# Changing a nanobody against a molybdopterin synthase subunit, step by step

The target is the molybdopterin synthase sulfur carrier subunit from Lactobacillaceae.

Target sequence: MELTIKLFAMLAEQIGPTVTVTVSTPATAAMVKPALSQRTPALKAVINNARIAVNQEFIADDRQVLQSTDEIALIPPVSGG

Starting nanobody, numbered sequentially along its chain: EVQLVESGGRLVRTGGSLRLSCAASGSTSSIAFMGWFRQAPGKEREVVALISLRNGRTWHADFVKGRFTISRDNAKNTVYLQMNSLKPEDTAVYYCAAILKTSPDFYWGQGTQVTVSS

Modelled complex:
Amino acid sequence: MELTIKLFAMLAEQIGPTVTVTVSTPATAAMVKPALSQRTPALKAVINNARIAVNQEFIADDRQVLQSTDEIALIPPVSGG
Amino acid sequence: EVQLVESGGRLVRTGGSLRLSCAASGSTSSIAFMGWFRQAPGKEREVVALISLRNGRTWHADFVKGRFTISRDNAKNTVYLQMNSLKPEDTAVYYCAAILKTSPDFYWGQGTQVTVSS
Repeated sequence: MELTIKLFAMLAEQIGPTVTVTVSTPATAAMVKPALSQRTPALKAVINNARIAVNQEFIADDRQVLQSTDEIALIPPVSGG
Repeated sequence: EVQLVESGGRLVRTGGSLRLSCAASGSTSSIAFMGWFRQAPGKEREVVALISLRNGRTWHADFVKGRFTISRDNAKNTVYLQMNSLKPEDTAVYYCAAILKTSPDFYWGQGTQVTVSS
């Protein structure tokens, strides 16, 4: 399953405003950060400290099942500027 | 375009309280999240609290949890940061931020200075 992730601030500057990652099914919110960190290991600390939002809502539970049509955002803890 | 105007920053004593306000104008329907960041001298601008404009759920950084509370008005155009039990370490410029559905950039206000004296 491919998930499309919206990125912001320094993550967007380094990776781009969107990125696709491939995860196993059923896809869960817990898979987002590891999949992105594997692609961009230098950014692992920023990714790990970022907030995940799905369809403009902060997740309450990493076990939340994701669909390929979900709007996934990763909001970094610092702006880099 | 979105414009953000902060207000409420001032000098307060350690242990004091302060409420910051941020009014959003312009294309406010494109805003997904609003929040507060702060920048102390010599440090990066760091997230303090975020609120979803869709459902009002909030998130607070661990270093302010239990002391600061983000909230919003019913029209969803103004967000607040209630700051209690202030410490000298909270001294910083506090920036309102908007995170839009349509842009990877954070949108910033001009900042408001909070100074906590011992």

All structures and outcomes here are computed rather than measured, so every effect on binding is a prediction.

Step 1. Assume T102D and S103D are introduced into the binder's CDR3. Is binding predicted to drop? No, it is predicted to rise. Thr102 has no steady partner, whereas Asp102 forms a salt bridge with the target's Lys6. Position 103 only grazes the target's Phe8 either way. The new charge pair is the likely reason, though neither change is tested alone. Both are carried forward into the parent sequence.

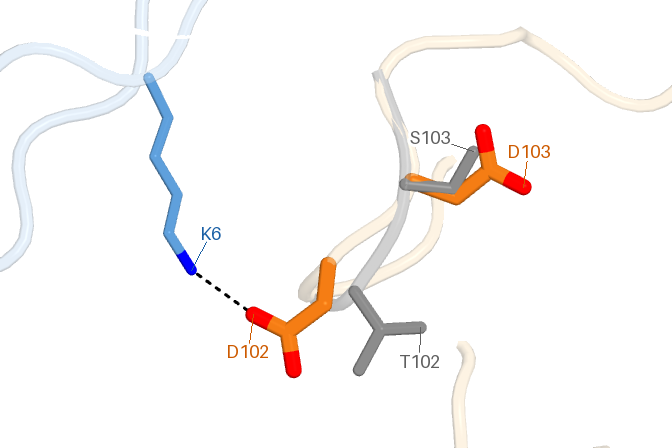
T102D and S103D with the target's Lys6, showing old side chains in gray, new ones in orange and target residues in blue. Here and below, any dashes link polar atoms that lie close in one sampled model; the text counts only contacts that most of the models share.

Step 2. What is your call on S52N with N55H in CDR2: keep, cut or indifferent? Cut; predicted binding worsens sharply. In the parent, Ser52 hydrogen-bonds to the backbone of the target's Gln56, and the binder's Asn55 to the target's Glu57. The variant cannot be placed reliably on the target, perhaps because larger side chains crowd this close approach.

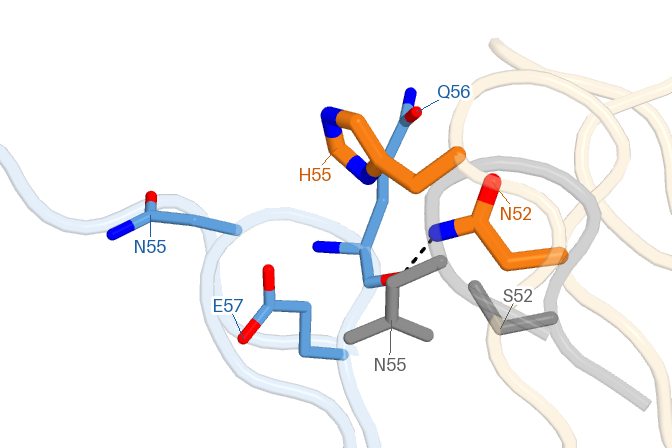
S52N and N55H beside the target's Asn55, Gln56 and Glu57.

Step 3. Is the variant with L100D and F106Y in CDR3 going to bind worse? Yes, worse, by prediction. Position 100 only brushes the target's Phe8, before and after. Tyr106 still rests against the target's Phe8 and Ala9, but trades packing against Pro76 for a hydrogen bond to its backbone. Elsewhere, the binder's Arg45, Lys101 and Pro104 lose contacts with the target's Ser79, Gln56 and Pro17, respectively. Making room for the hydroxyl may shift the binder.

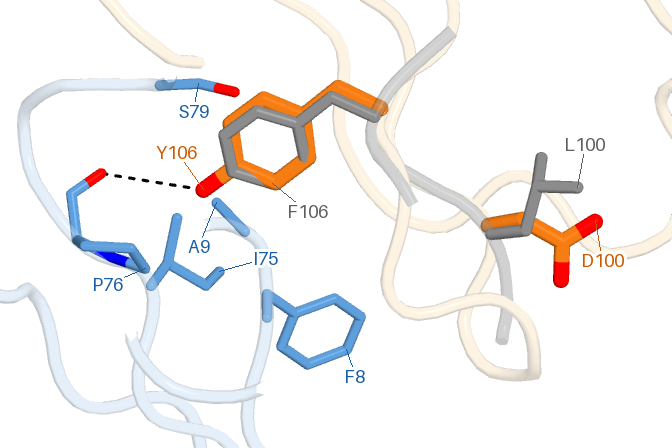
F106Y and L100D with the target's Phe8, Ala9 and Pro76.

Step 4. Is L50W in CDR2 with K101T in CDR3 expected to enhance or reduce affinity? It is expected to reduce it greatly. The parent's Leu50 lies against the target's Phe58, while Lys101 touches the target's Gln56 and makes a backbone hydrogen bond to Lys6. No trustworthy complex emerges for the variant. Tryptophan may be too bulky beside Phe58, though the threonine could also contribute.

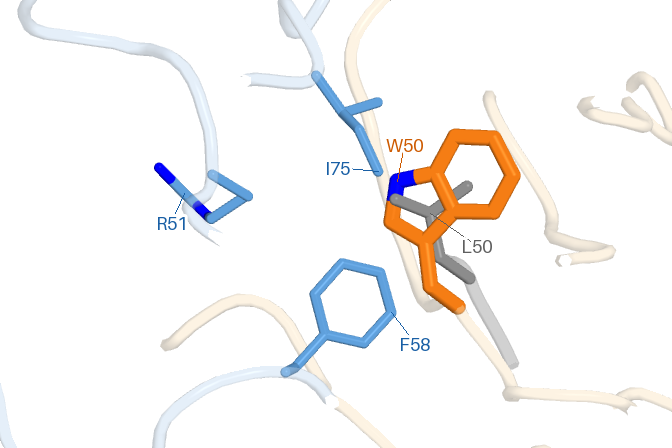
L50W among the target's Arg51, Phe58 and Ile75.

Step 5. True or false: F33I in CDR1 with F106I in CDR3 makes a weaker binder? True, it is predicted to be much weaker. The binder's Phe33 covers the target's Ala53, Gln56, Phe58 and Ile75, and Phe106 covers the target's Phe8, Ala9 and Pro76. With both rings gone, the binding arrangement is uncertain. Isoleucine is hydrophobic too, but probably cannot replace their broad, flat surfaces.

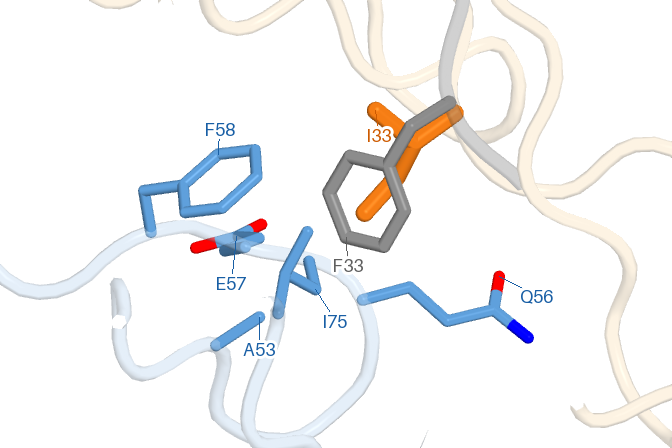
F33I facing the target's Ala53, Gln56, Phe58 and Ile75.

Step 6. Suppose R54N and W59Y are made in CDR2. Is binding predicted to drop? Yes, it is. Asn54 keeps the contact with the target's Gln56 but loses arginine's hydrogen bond to the backbone of the target's Asn55. Tyr59 meets the target's Arg51 and Phe58 as tryptophan does. The shorter reach at position 54 is therefore the more visible suspect.

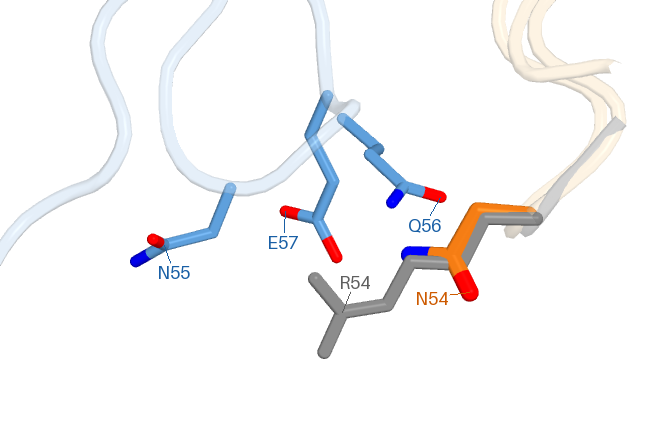
R54N beside the target's Asn55, Gln56 and Glu57.

Step 7. Keep, cut or indifferent: R54G in CDR2 with D103I in CDR3? Cut; modelled binding is far worse, with no dependable placement. Glycine removes the side chain that reaches the target's Asn55 and Gln56. The binder's Asp103 only skims the target's Phe8, so the missing arginine seems the likelier cause, although isoleucine could disturb CDR3.

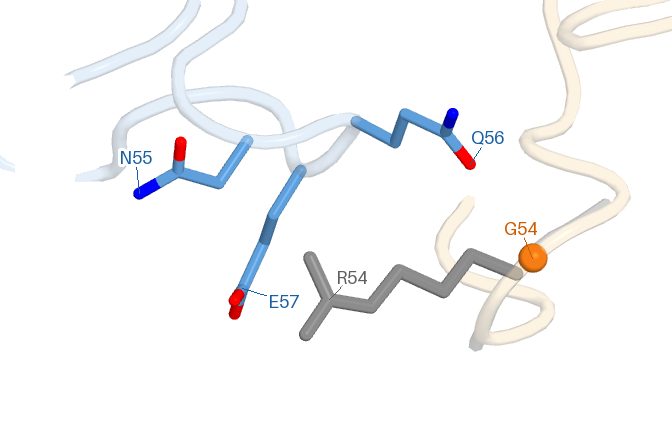
R54G with the target's Asn55, Gln56 and Glu57.

Step 8. Will the variant with I99A and P104A in CDR3 bind worse? Yes, it is predicted to bind far worse. In the parent, Ile99 nestles against the target's Phe8 and Ile75. Pro104 touches the target's Ala12 and Pro17 and shares a backbone hydrogen bond with Ala9. The variant's position is unresolved. Two alanines offer less nonpolar surface, and losing proline may also loosen the loop.

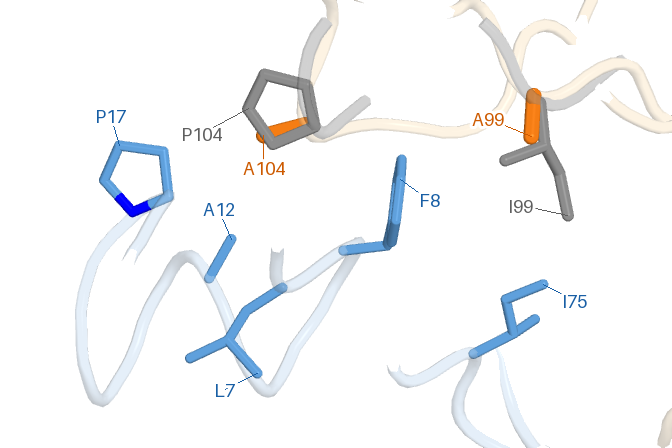
P104A and I99A laid onto the parent's pose, with the target's Phe8, Ala12, Pro17 and Ile75.

Step 9. Should R54I in CDR2 with L100Y in CDR3 enhance or reduce affinity? The pair is expected to reduce it. Ile54 still leans on the target's Gln56, but its side chain cannot hydrogen-bond to the target's Asn55 backbone. Tyr100 hardly reaches the target's Phe8, just like leucine. The binder's Asp102 also ends up near the target's Glu71, so repulsion between like charges may add to the cost of the lost bond.

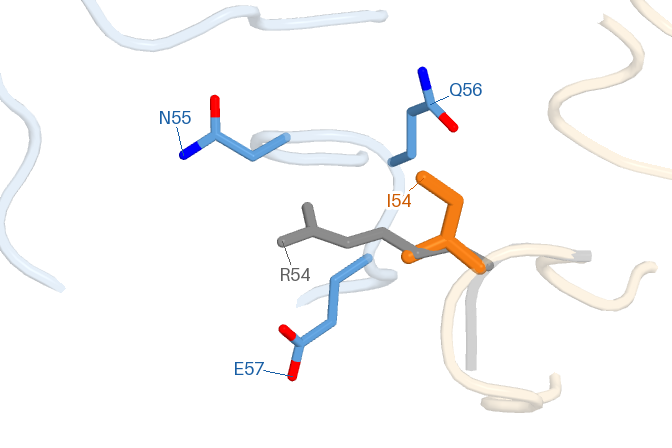
R54I next to the target's Asn55, Gln56 and Glu57.

Step 10. True or false: R54L with R57F, both in CDR2, weakens binding? True, computed binding falls steeply, and the model settles on no clear complex. Leucine cannot supply Arg54's hydrogen bond to the target's Asn55, while the parent's Arg57 only lightly touches the target's Phe58 and Ala60. Two greasy replacements may suit this polar stretch of the target poorly.

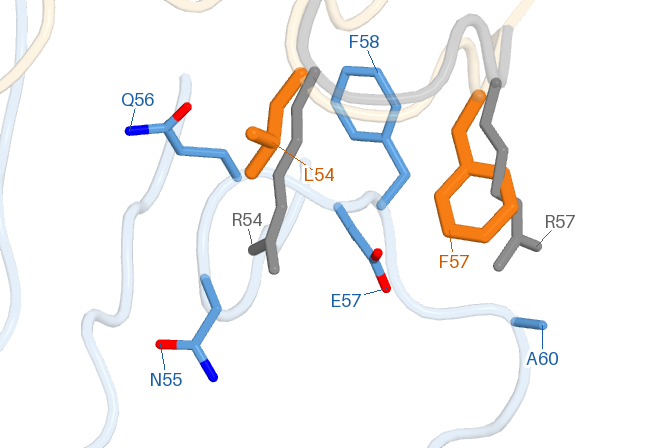
R54L and R57F laid onto the parent's pose, with the target's Asn55 to Phe58 and Ala60.

Step 11. Assume CDR1 receives A32L and F33I. Is binding predicted to drop? Yes, by a wide margin. The parent's small Ala32 sits against the target's Gln56, and Phe33 spans the target patch around Phe58 and Ile75. The variant has no reliable fit. A second loss involving F33I suggests that the ring matters, but crowding by leucine is also possible.

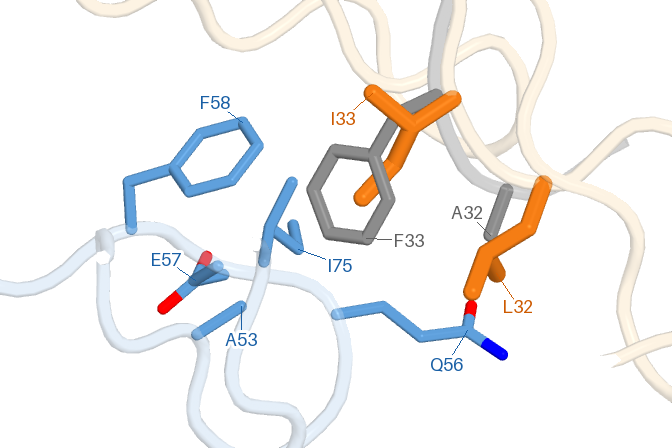
F33I and A32L with the target's Ala53, Gln56, Phe58 and Ile75.

Step 12. How would you call S52F in CDR2 with D102P in CDR3: keep, cut or indifferent? Cut; predicted binding is much poorer. The changes remove the serine hydroxyl near the target's Gln56 and the charge that pairs with the target's Lys6. The new contacts cannot be read with confidence, but either loss, or the bulk of phenylalanine, could be responsible.

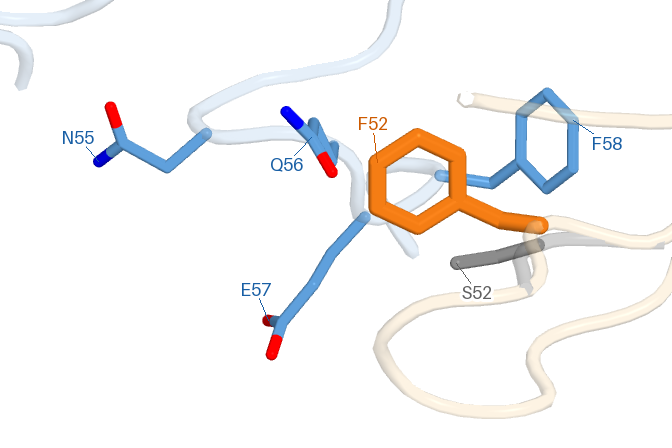
S52F laid onto the parent's pose, beside the target's Asn55 to Phe58.

Step 13. Is the variant with A32H in CDR1 and F106V in CDR3 going to bind worse? Yes, far worse in the prediction, with its docking left in doubt. Histidine adds bulk where alanine meets the target's Gln56. Valine is probably too short to cover the target's Phe8, Ala9 and Pro76 as phenylalanine does.

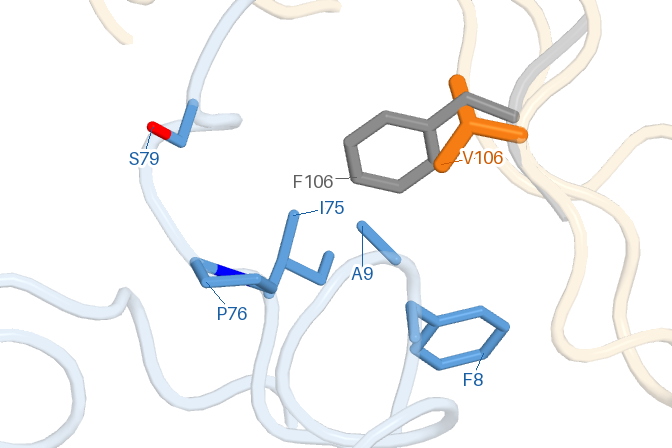
F106V near the target's Phe8, Ala9 and Pro76.

Step 14. Are I51W and W59Y in CDR2 expected to enhance or reduce affinity? They are expected to reduce it severely, and no convincing complex forms in the model. The parent's Ile51 scarcely meets the target's Phe58, while Trp59 lies against the target's Arg51 and Phe58. Tyrosine keeps those contacts in step 6, so the large tryptophan at 51 may be distorting the binder itself.

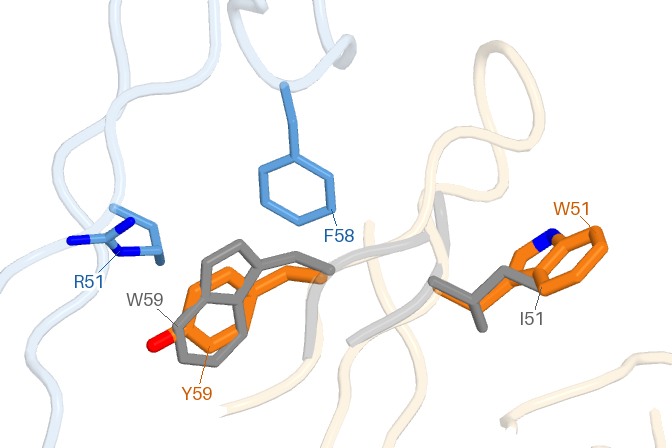
W59Y and I51W laid onto the parent's pose, with the target's Arg51 and Phe58.

Step 15. True or false: N55G in CDR2 with L100D in CDR3 makes a weaker binder? False, it is predicted to be much stronger. Gly55 gives up asparagine's hydrogen bond to the target's Glu57, but the binder's Ser52 now touches and hydrogen-bonds to that glutamate, leaving the Gln56 backbone. The binder's Leu50 gains contact with the target's Arg51, while Arg45 loses its backbone bond to the target's Ser79. Asp100 only brushes the target's Phe8 and also appears in the losing step 3. Glycine letting CDR2 settle differently is thus a plausible explanation, though unproven. Both changes join the parent sequence.

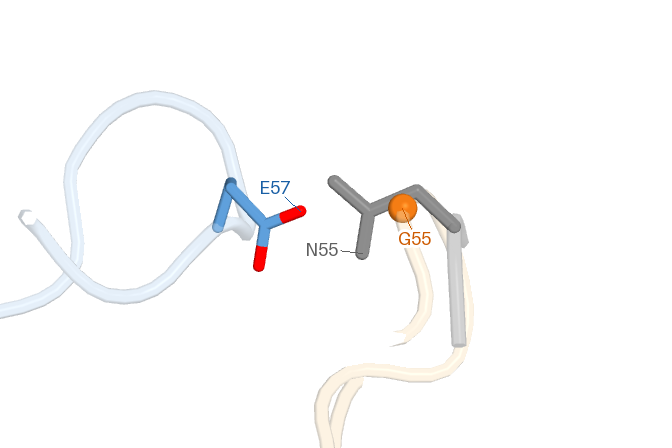
N55G beside the target's Glu57.

Step 16. Suppose R57W in CDR2 and P104V in CDR3 are introduced. Is binding predicted to drop? Yes, heavily. In the new parent, Arg57 lies along the target's Glu57 and Phe58 and hydrogen-bonds to the latter's backbone. Pro104 retains its backbone bond to the target's Ala9 and its contact with Pro17. The variant cannot be positioned with any certainty, possibly because both loops lose their fit at once.

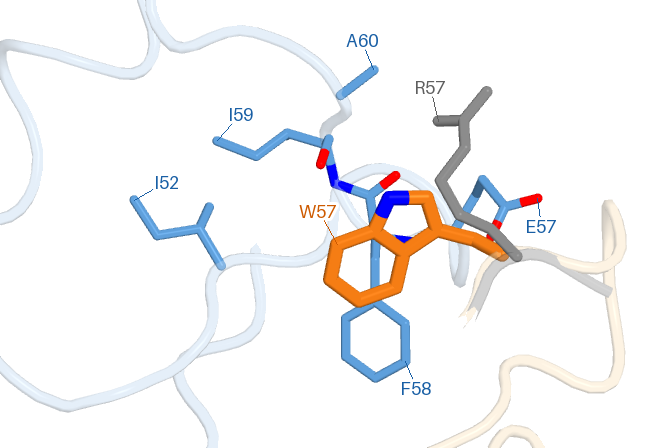
R57W laid onto the parent's pose, with the target's Glu57, Phe58 and Ala60.

Step 17. Keep, cut or indifferent: L50Y in CDR2 with F106N in CDR3? Cut; computed binding worsens greatly. Tyr50 keeps contact with the target's Phe58 and loses Arg51, while gaining Ile75 and a hydrogen bond to the Pro76 backbone. Asn106 loses the target's Phe8 and Pro76 and barely reaches Ala9. Uncovering that nonpolar patch probably outweighs anything tyrosine adds.

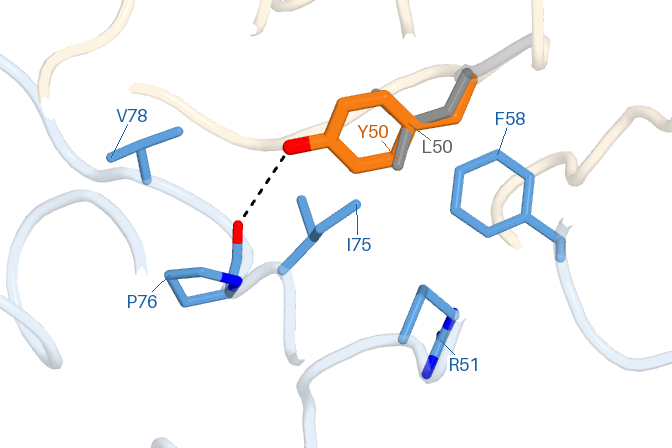
L50Y among the target's Arg51, Phe58, Ile75 and Pro76.

The best design is the one from step 15. It carries N55G, L100D, T102D and S103D, and is predicted to bind far better than the start, with a confidently modelled interface.

Final sequence: EVQLVESGGRLVRTGGSLRLSCAASGSTSSIAFMGWFRQAPGKEREVVALISLRGGRTWHADFVKGRFTISRDNAKNTVYLQMNSLKPEDTAVYYCAAIDKDDPDFYWGQGTQVTVSS

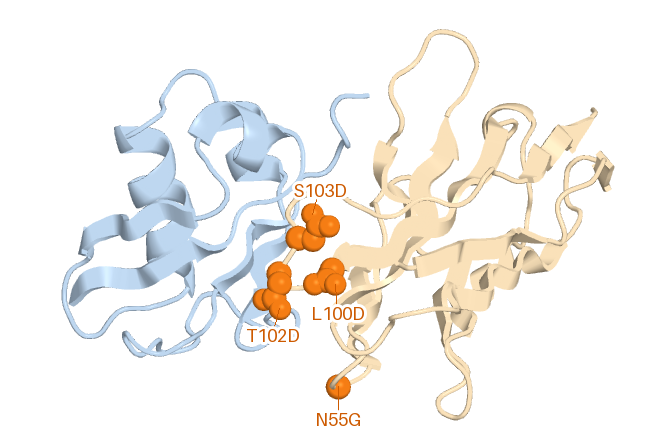
The whole final complex, with the target in pale blue, the binder in pale orange and side chains that differ from the start as orange spheres.

What does this target want from a binder? The predictions favor a nonpolar core, with Phe33 against the target's Phe58 and Ile75, Phe106 against its Phe8, Ala9 and Pro76, and the binder's Leu50, Ile99 and Pro104 alongside. Around that core they favor polar partners: Asp102 for the target's Lys6, a small Ser52 for its Glu57, and long arginines at 54 and 57 to reach its backbone. The best design also keeps binder positions 32 and 55 small, as alanine and glycine.

The predictions disfavor replacing either phenylalanine, giving up Arg54 or Pro104, and adding bulk at binder positions 32, 50, 51 or 52. Because every change is tested in a pair, these preferences for single positions remain inferences.